How does a binder grip a surface where oily side chains sit right beside charged ones? The site considered here, on a transcriptional regulator from Enterobacteriaceae, poses that problem: a helix carrying an isoleucine and an aspartate lies next to a loop carrying a phenylalanine, a glutamate and an arginine.

The target sequence, possibly one domain of the protein: MSKEKLKQVIAEKRRMTIGQITDLLISGDLRRELGMDKTEFAELVSAMRATIRRIEGFESTPRMGLIFKTASTLRISIQFPECGN

The starting binder, a 117-residue nanobody: EVQLVESGGGLVQPGGSLTLSCAASGFTVSGTSLAWYRQAPGKKRELVAYILTGGSTDYMKSVKGRFTISRDNAKNSVYLQMNSLRAEDTAVYYCAAMIWSTDYIYWGQGTLVTVSS

This is the structural model for those sequences.
């Protein structure tokens, strides 16, 4: 996702799936677009720097708590699949 | 149950090519972030390449331009095309899946790639 596109998504409070948020966390694109290093971003989303490092290294999956905190902090609406299908 | 089964490893000469395959069962690859790792004897496992749910890919510096990760949703499989192979690419290659609904990365058993003259 381009830098300009990411800024537009945040400004428009767009909906993202859990997969899209996960992609942005793994790539590190979200924090780099915000101009943050791993420590700054970890503080923003109430995580440890080591957690961010492991996710970006594909060593750990982002937990649902981190995904929700990231979305709420950045005012991203999470789009869920319908229950029961 | 989630399973990942790698295949396609073997002995190849420097400069040669090899295609690794990873057959997935118990989940669909279309909505999953997948990766290839490798581990040489006595070395730490290292991330080689990944493909994210949206299709974005990235590679370790030493393989960029030589290796290509891809996904085939119809065969529920992930591939690693390895070109211009070098002796330092010798390792056991592992397929891994990040299934977002769990807190685990799932691993295959690995396939050995040996690059030797």
């Amino acid at each position: 996702m381009s830098k300009e596109k990411l800024k537009q998504v945040i400004a428009e409070k767009r909906r993202m799936t859990i997969g899209q948020i996960t992609d942005l966390l793994i790539s590190g694109d979200l924090r780099r677009e915000l101009g943050m290093d791993k420590t700054e971003f970890a503080e923003l989303v109430s995580a440890m720097r080591a957690t961010i490092r492991r996710i970006e290294g594909f060593e750990s999956t982002p937990r649902m708590g981190l995904i929700f905190k990231t979305a709420s902090t950045l005012r991203i609406s999470i789009q869920f699949p319908e229950c029961g299908n | 149950e989630v399973q990942l089964v790698e295949s396609g490893g073997g002995l190849v000469q420097p400069g040669g090519s090899l295609t690794l395959s990873c057959a997935a069962s118990g989940f669909t690859v279309s909505g999953t972030s997948l990766a290839w790792y490798r581990q040489a004897p006595g070395k730490k496992r290292e991330l080689v390449a990944y493909i994210l749910t949206g299709g974005s890919t990235d590679y370790m510096k030493s393989v960029k331009g030589r290796f290509t990760i891809s996904r085939d949703n119809a065969k529920n499989s992930v591939y690693l095309q390895m070109n211009s192979l070098r002796a330092e690419d010798t390792a056991v290659y592992y397929c891994a899946a990040m299934i977002w609904s769990t807190d685990y990365i799932y691993w295959g058993q690995g396939t050995l790639v040996t690059v030797s003259s």

All structures and binding outcomes here are computed, not measured. Residues are numbered sequentially along each chain, not by an antibody scheme. Mutations are always in the binder, and each mutant is compared with the parent sequence, meaning the best design so far.

Can I order A35F without worrying about losing binding?

Prediction: No, binding likely drops. Ala35, in the binder's CDR1, rests against target Phe58, and the mutant cannot be placed reliably on the target. There is probably too little room for a second ring.

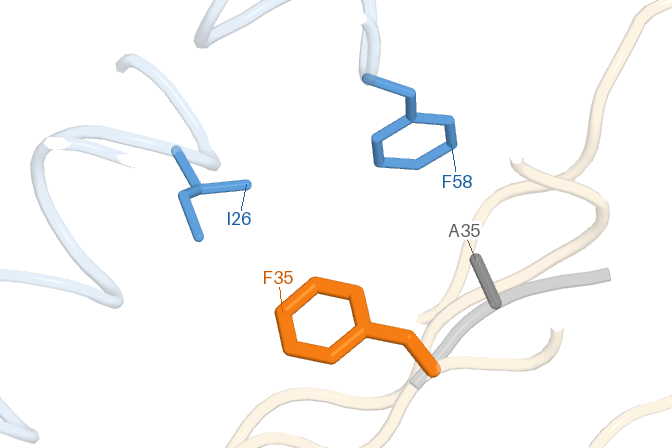
A35F beside target Ile26 and Phe58, with the old side chain gray, the new one orange and target residues blue. These views use one predicted model apiece and draw its polar contacts as dashes; the text counts only contacts that most of the models share.

Would the binder do better or worse after A35F/L52K?

Prediction: Worse, apparently. Leu52, in the binder's CDR2, lies against target Asp23 and Ile26. Lysine could in principle pair with that aspartate, but no dependable complex emerges. Since A35F is already unfavorable alone, the lysine's effect is unclear.

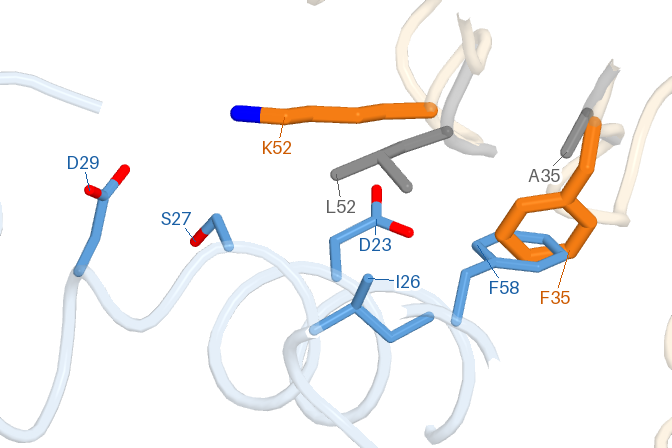
A35F/L52K laid onto the parent's pose, near target Asp23, Ile26 and Phe58.

Briefly: S33K/M98Y and binding?

Prediction: The pair impairs it. Binder Ser33 in CDR1 touches target Phe58, while binder Met98 in CDR3 spans target Ile26, Phe58 and Thr61. The mutant's placement is uncertain. Both replacements are bulkier and may crowd the target's ring, though neither can be blamed individually.

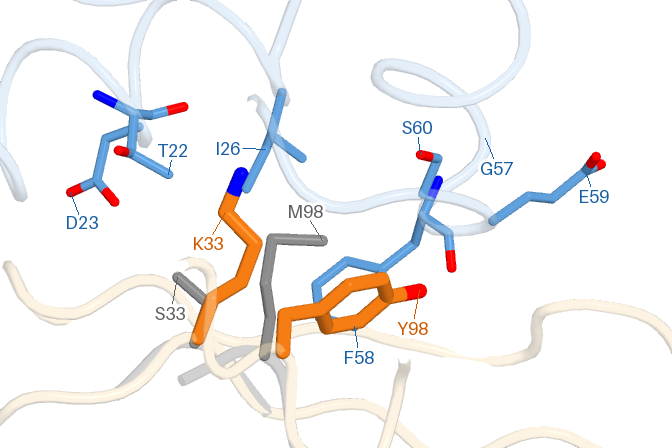
S33K/M98Y laid onto the parent's pose, near target Asp23, Ile26 and Phe58.

I need a binder at least as good as the parent sequence. Does Y50R clear that bar?

Prediction: No, it falls short. The binder's CDR2 Tyr50 covers target Ile26 and Phe58, and with arginine the model finds no convincing arrangement. A flexible, charged side chain presumably suits this oily pair less well than an aromatic ring.

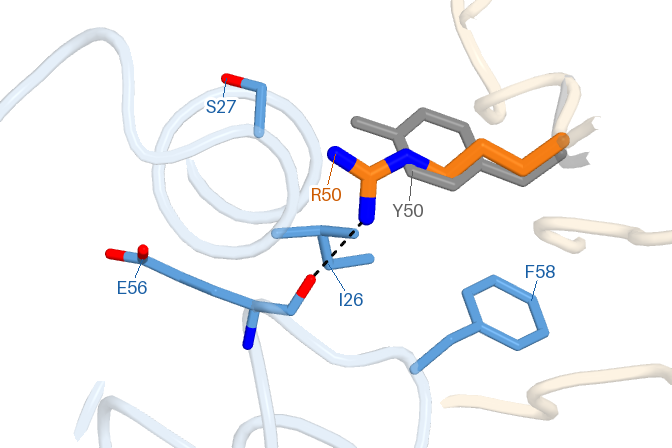
Y50R with target Ile26, Ser27, Glu56 and Phe58.

Is binding to the target preserved in the W100I mutant?

Prediction: Preserved and greatly improved. In the binder's CDR3, Trp100 reaches target Ile18 and Met64, whereas Ile100 settles against target Thr22 and Thr61. The smaller, branched side chain may fit more easily between helix and loop. W100I joins the parent sequence.

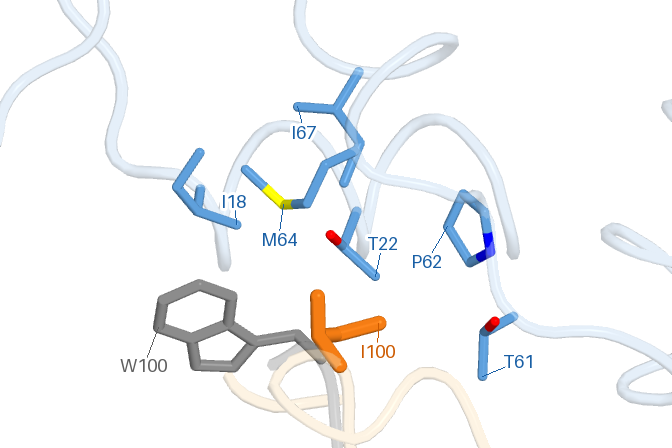
W100I among target Ile18, Thr22, Thr61 and Met64.

Can I order S33Y and expect to keep binding?

Prediction: No, binding likely drops sharply. The binder's small Ser33 sits against target Phe58, and tyrosine leaves no trustworthy model of the complex. This suggests that the space cannot take a large ring.

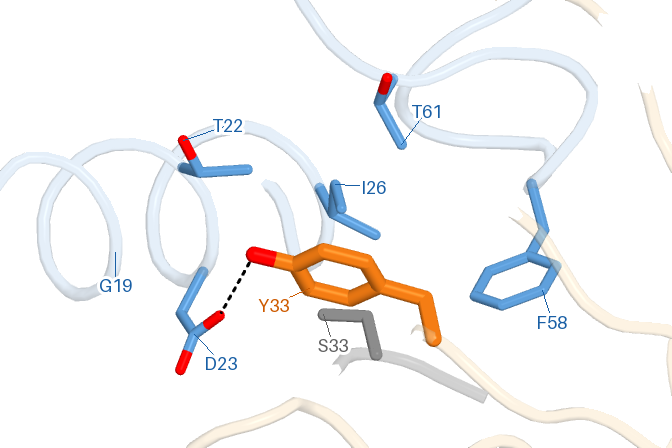
S33Y with target Thr22, Asp23, Ile26 and Phe58.

Would binding be better or worse after S33P/T53S?

Prediction: Better. Binder Pro33 keeps the serine's contact with target Phe58 and adds target Ile26. In CDR2, binder Ser53 retains the threonine's hydrogen bonds to target Asp23 and makes one to the backbone of target Gly19, a bond present in the starting design but absent from the parent. Either mutation could be responsible, and both are carried forward.

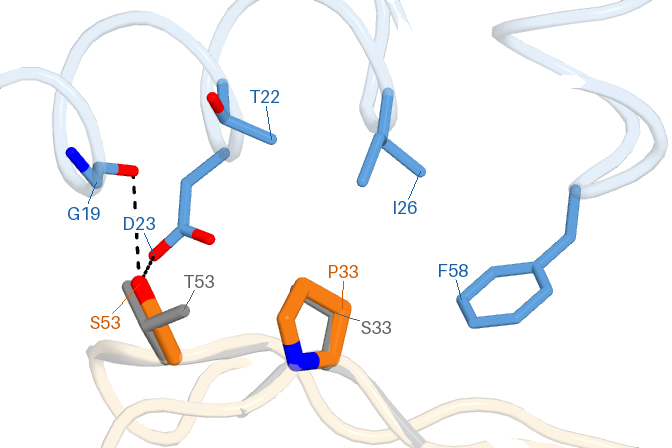
S33P/T53S with target Gly19, Asp23, Ile26 and Phe58.

In short, what does L52N do to binding?

Prediction: Impairs it severely. Binder Leu52 leans on target Asp23 and Ile26, while the asparagine mutant has no reliable placement. The two side chains are similar in size, so the loss of nonpolar surface is the likelier cause.

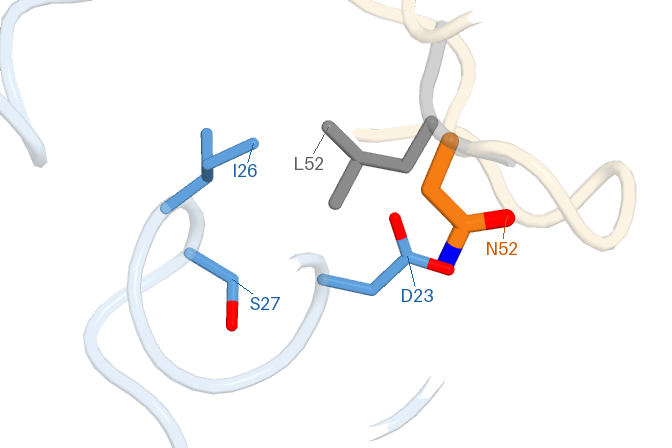
L52N beside target Asp23, Ile26 and Ser27.

I need to match the parent sequence at least. Does P33T manage that?

Prediction: No, it falls far short. Binder Thr33 touches target Ile26 and Phe58 just as proline does, although binder Tyr50 loses contact with target Ile26. That hardly explains so large a drop. Proline's rigid ring may help shape this part of the binder.

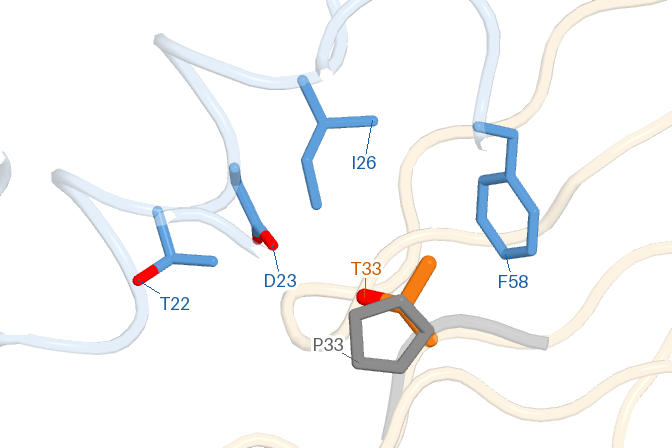
P33T with target Thr22, Asp23, Ile26 and Phe58.

Is binding preserved in the I105V mutant?

Prediction: No, it is reduced. The binder's CDR3 Ile105 lies along target Phe58, Glu59 and Ser60. Valine, one carbon smaller, keeps the other contacts but misses the glutamate, so reach along this loop seems to matter.

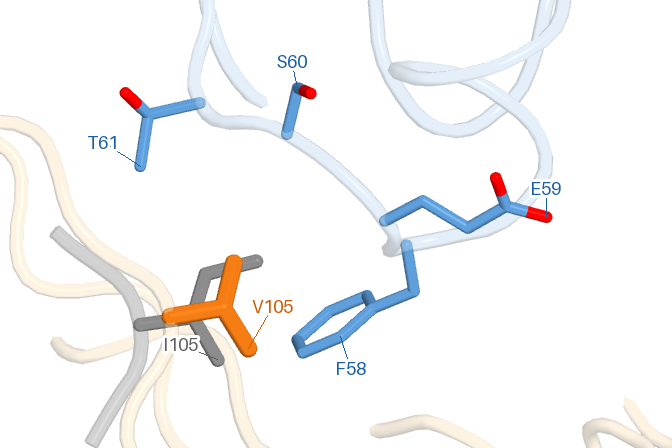
I105V along target Phe58, Glu59, Ser60 and Thr61.

Can I order P33Q/M98L without risking binding?

Prediction: No, binding likely falls steeply. Binder Gln33 still meets target Ile26 and Phe58 and adds a hydrogen bond to target Asp23. Binder Leu98 keeps target Phe58 and Thr61 but lacks methionine's contact with target Ile26. Elsewhere, binder Ser56 gains a hydrogen bond to the backbone of target Met1, binder Ile100 leaves target Thr61 and Pro62, and binder Asp103 loses its hydrogen bond to target Thr61. The new bonds apparently cannot offset a looser CDR3, though the two mutations' shares are unknown.

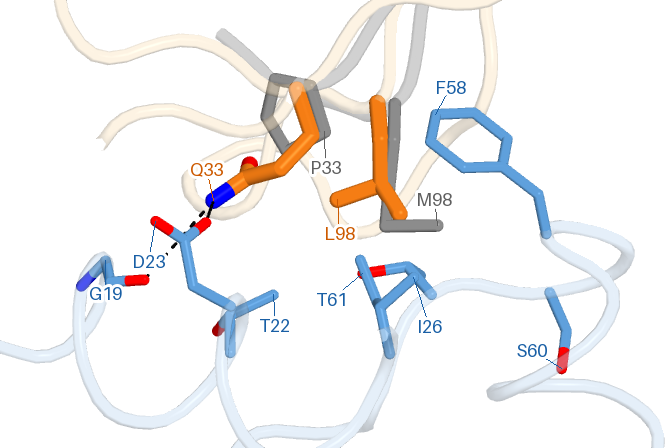
P33Q/M98L with target Asp23, Ile26, Phe58 and Thr61.

Would the binder fare better or worse with A35L?

Prediction: Much worse. Replacing the methyl group of binder Ala35, which touches target Phe58, again leaves the complex unresolved. Leucine and phenylalanine are both hydrophobic and both unfavorable here, which points to a size limit.

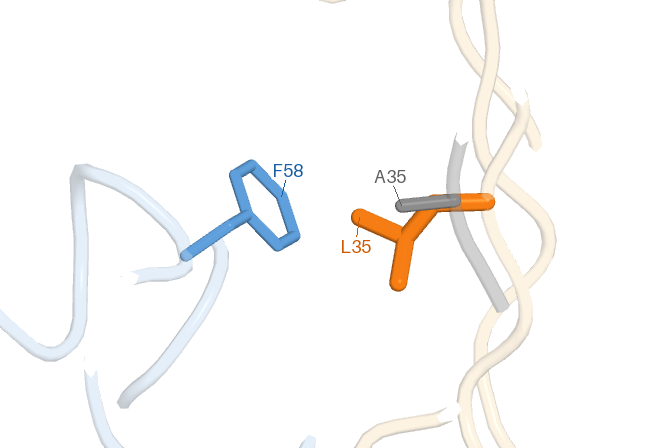
A35L next to target Phe58.

Briefly: Y104F and binding?

Prediction: Essentially no effect. The binder's CDR3 Tyr104 only grazes target Thr61, as does phenylalanine, so the hydroxyl appears to contribute little. The parent sequence keeps its tyrosine.

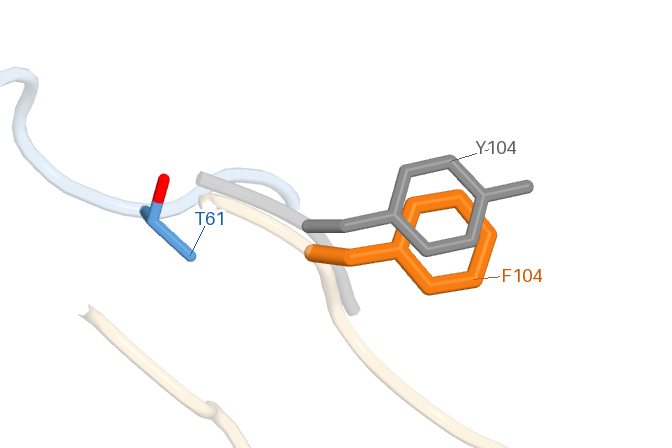
Y104F next to target Thr61.

I want nothing weaker than the parent sequence. Does L52T qualify?

Prediction: No, it misses by a wide margin. Binder Thr52 keeps leucine's contact with target Asp23 but loses target Ile26, and the nanobody shifts. Binder Ser53 gives up its hydrogen bond to target Gly19, while binder Ile100 and Ile105 part from target Pro62 and Phe58, respectively. As with asparagine, the inference is that leucine's nonpolar reach helps seat the binder.

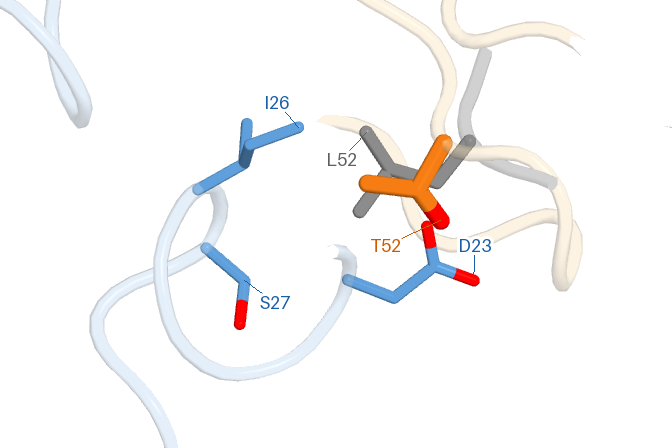
L52T beside target Asp23, Ile26 and Ser27.

Does the P33Y mutant preserve binding?

Prediction: No, it is greatly reduced. Binder Pro33 nestles against target Ile26 and Phe58, whereas tyrosine yields no credible docked structure. This echoes S33Y and again suggests crowding.

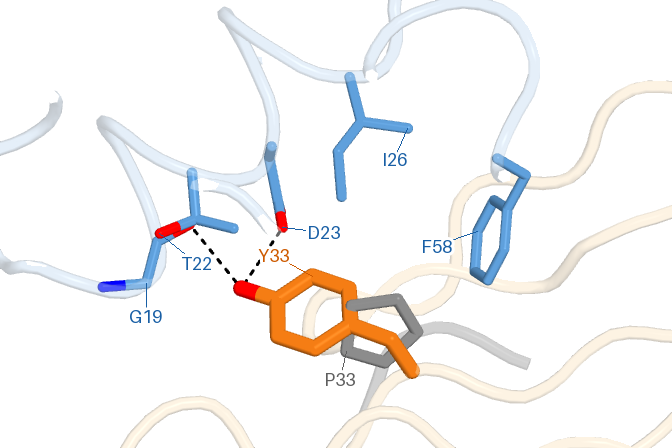
P33Y with target Thr22, Asp23, Ile26 and Phe58.

Can I order D103N without worrying about losing binding?

Prediction: Yes, binding should improve. The binder's CDR3 Asp103 hydrogen-bonds to target Thr61 and lies against target Arg63 in a salt bridge. Asparagine keeps only the hydrogen bond, so the contacts do not explain the gain. Possibly a neutral amide costs less to withdraw from water than a carboxylate. D103N is carried forward.

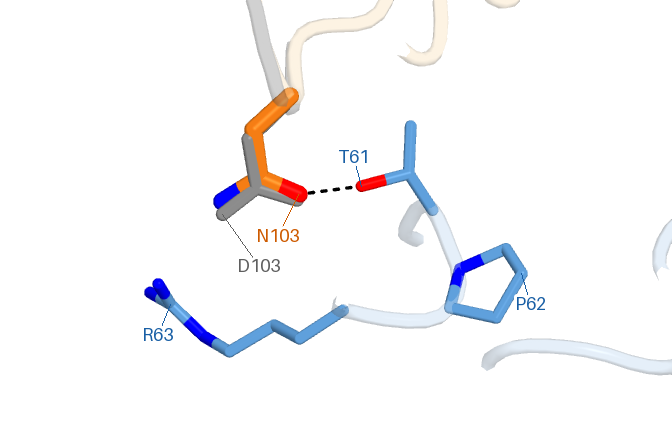
D103N with target Thr61, Pro62 and Arg63.

Would binding be better or worse after M98S?

Prediction: Far worse. Binder Met98 bridges target Ile26, Phe58 and Thr61. Serine still touches the phenylalanine and hydrogen-bonds to the threonine, but cannot reach the isoleucine. Target Thr61 gains a hydrogen bond with the backbone of binder Tyr104 and loses the one with binder Asn103, while binder Ile100 slips off target Pro62. Polar contacts seem a poor substitute for methionine's long nonpolar chain.

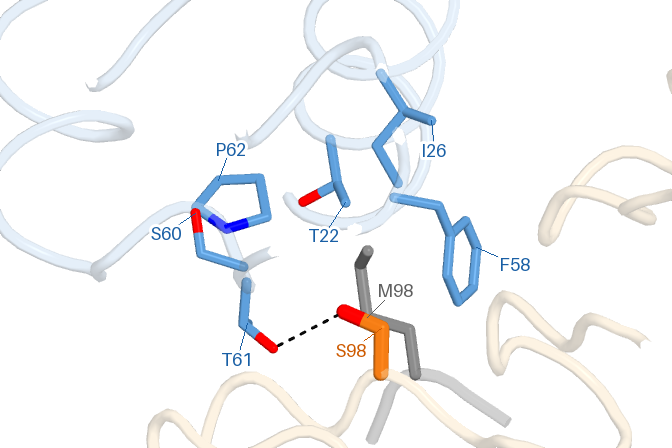
M98S among target Ile26, Phe58, Thr61 and Pro62.

Which design ranks highest overall?

Prediction: S33P/T53S/W100I/D103N, which is expected to bind far better than the start and has a confidently modelled interface.

Its sequence: EVQLVESGGGLVQPGGSLTLSCAASGFTVSGTPLAWYRQAPGKKRELVAYILSGGSTDYMKSVKGRFTISRDNAKNSVYLQMNSLRAEDTAVYYCAAMIISTNYIYWGQGTLVTVSS

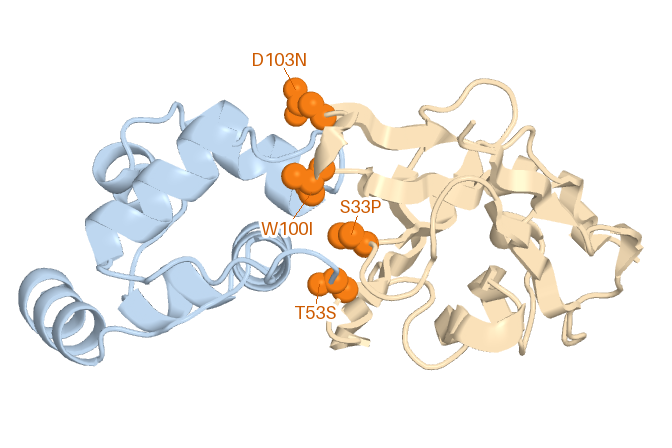
The final complex, with the target pale blue, the binder pale orange and the S33P/T53S/W100I/D103N side chains as orange spheres.

What does this target want from a binder?

The predictions favor a close, nonpolar fit around target Ile26 and Phe58. Binder Pro33, Tyr50 and Met98 touch both, supplying a compact rigid ring, an aromatic face and a long flexible chain. A small Ala35 and the binder's framework Tyr37 and Leu47 also surround target Phe58, with Tyr37 hydrogen-bonding to its backbone, though neither framework position is varied here.

Along the target helix, the favored binder has a nonpolar Leu52, with Ser53 and the Gly54 backbone hydrogen-bonding to target Asp23. Along the target loop, it has isoleucine rather than tryptophan at binder position 100, a neutral hydrogen-bonding amide at 103, and isoleucine rather than valine at 105.

The predictions argue against bulk at binder positions 33 and 35, even threonine in place of Pro33, arginine at 50, polar replacements at 52 and shorter side chains at 98. In these models, extra hydrogen bonds do not make up for lost nonpolar packing.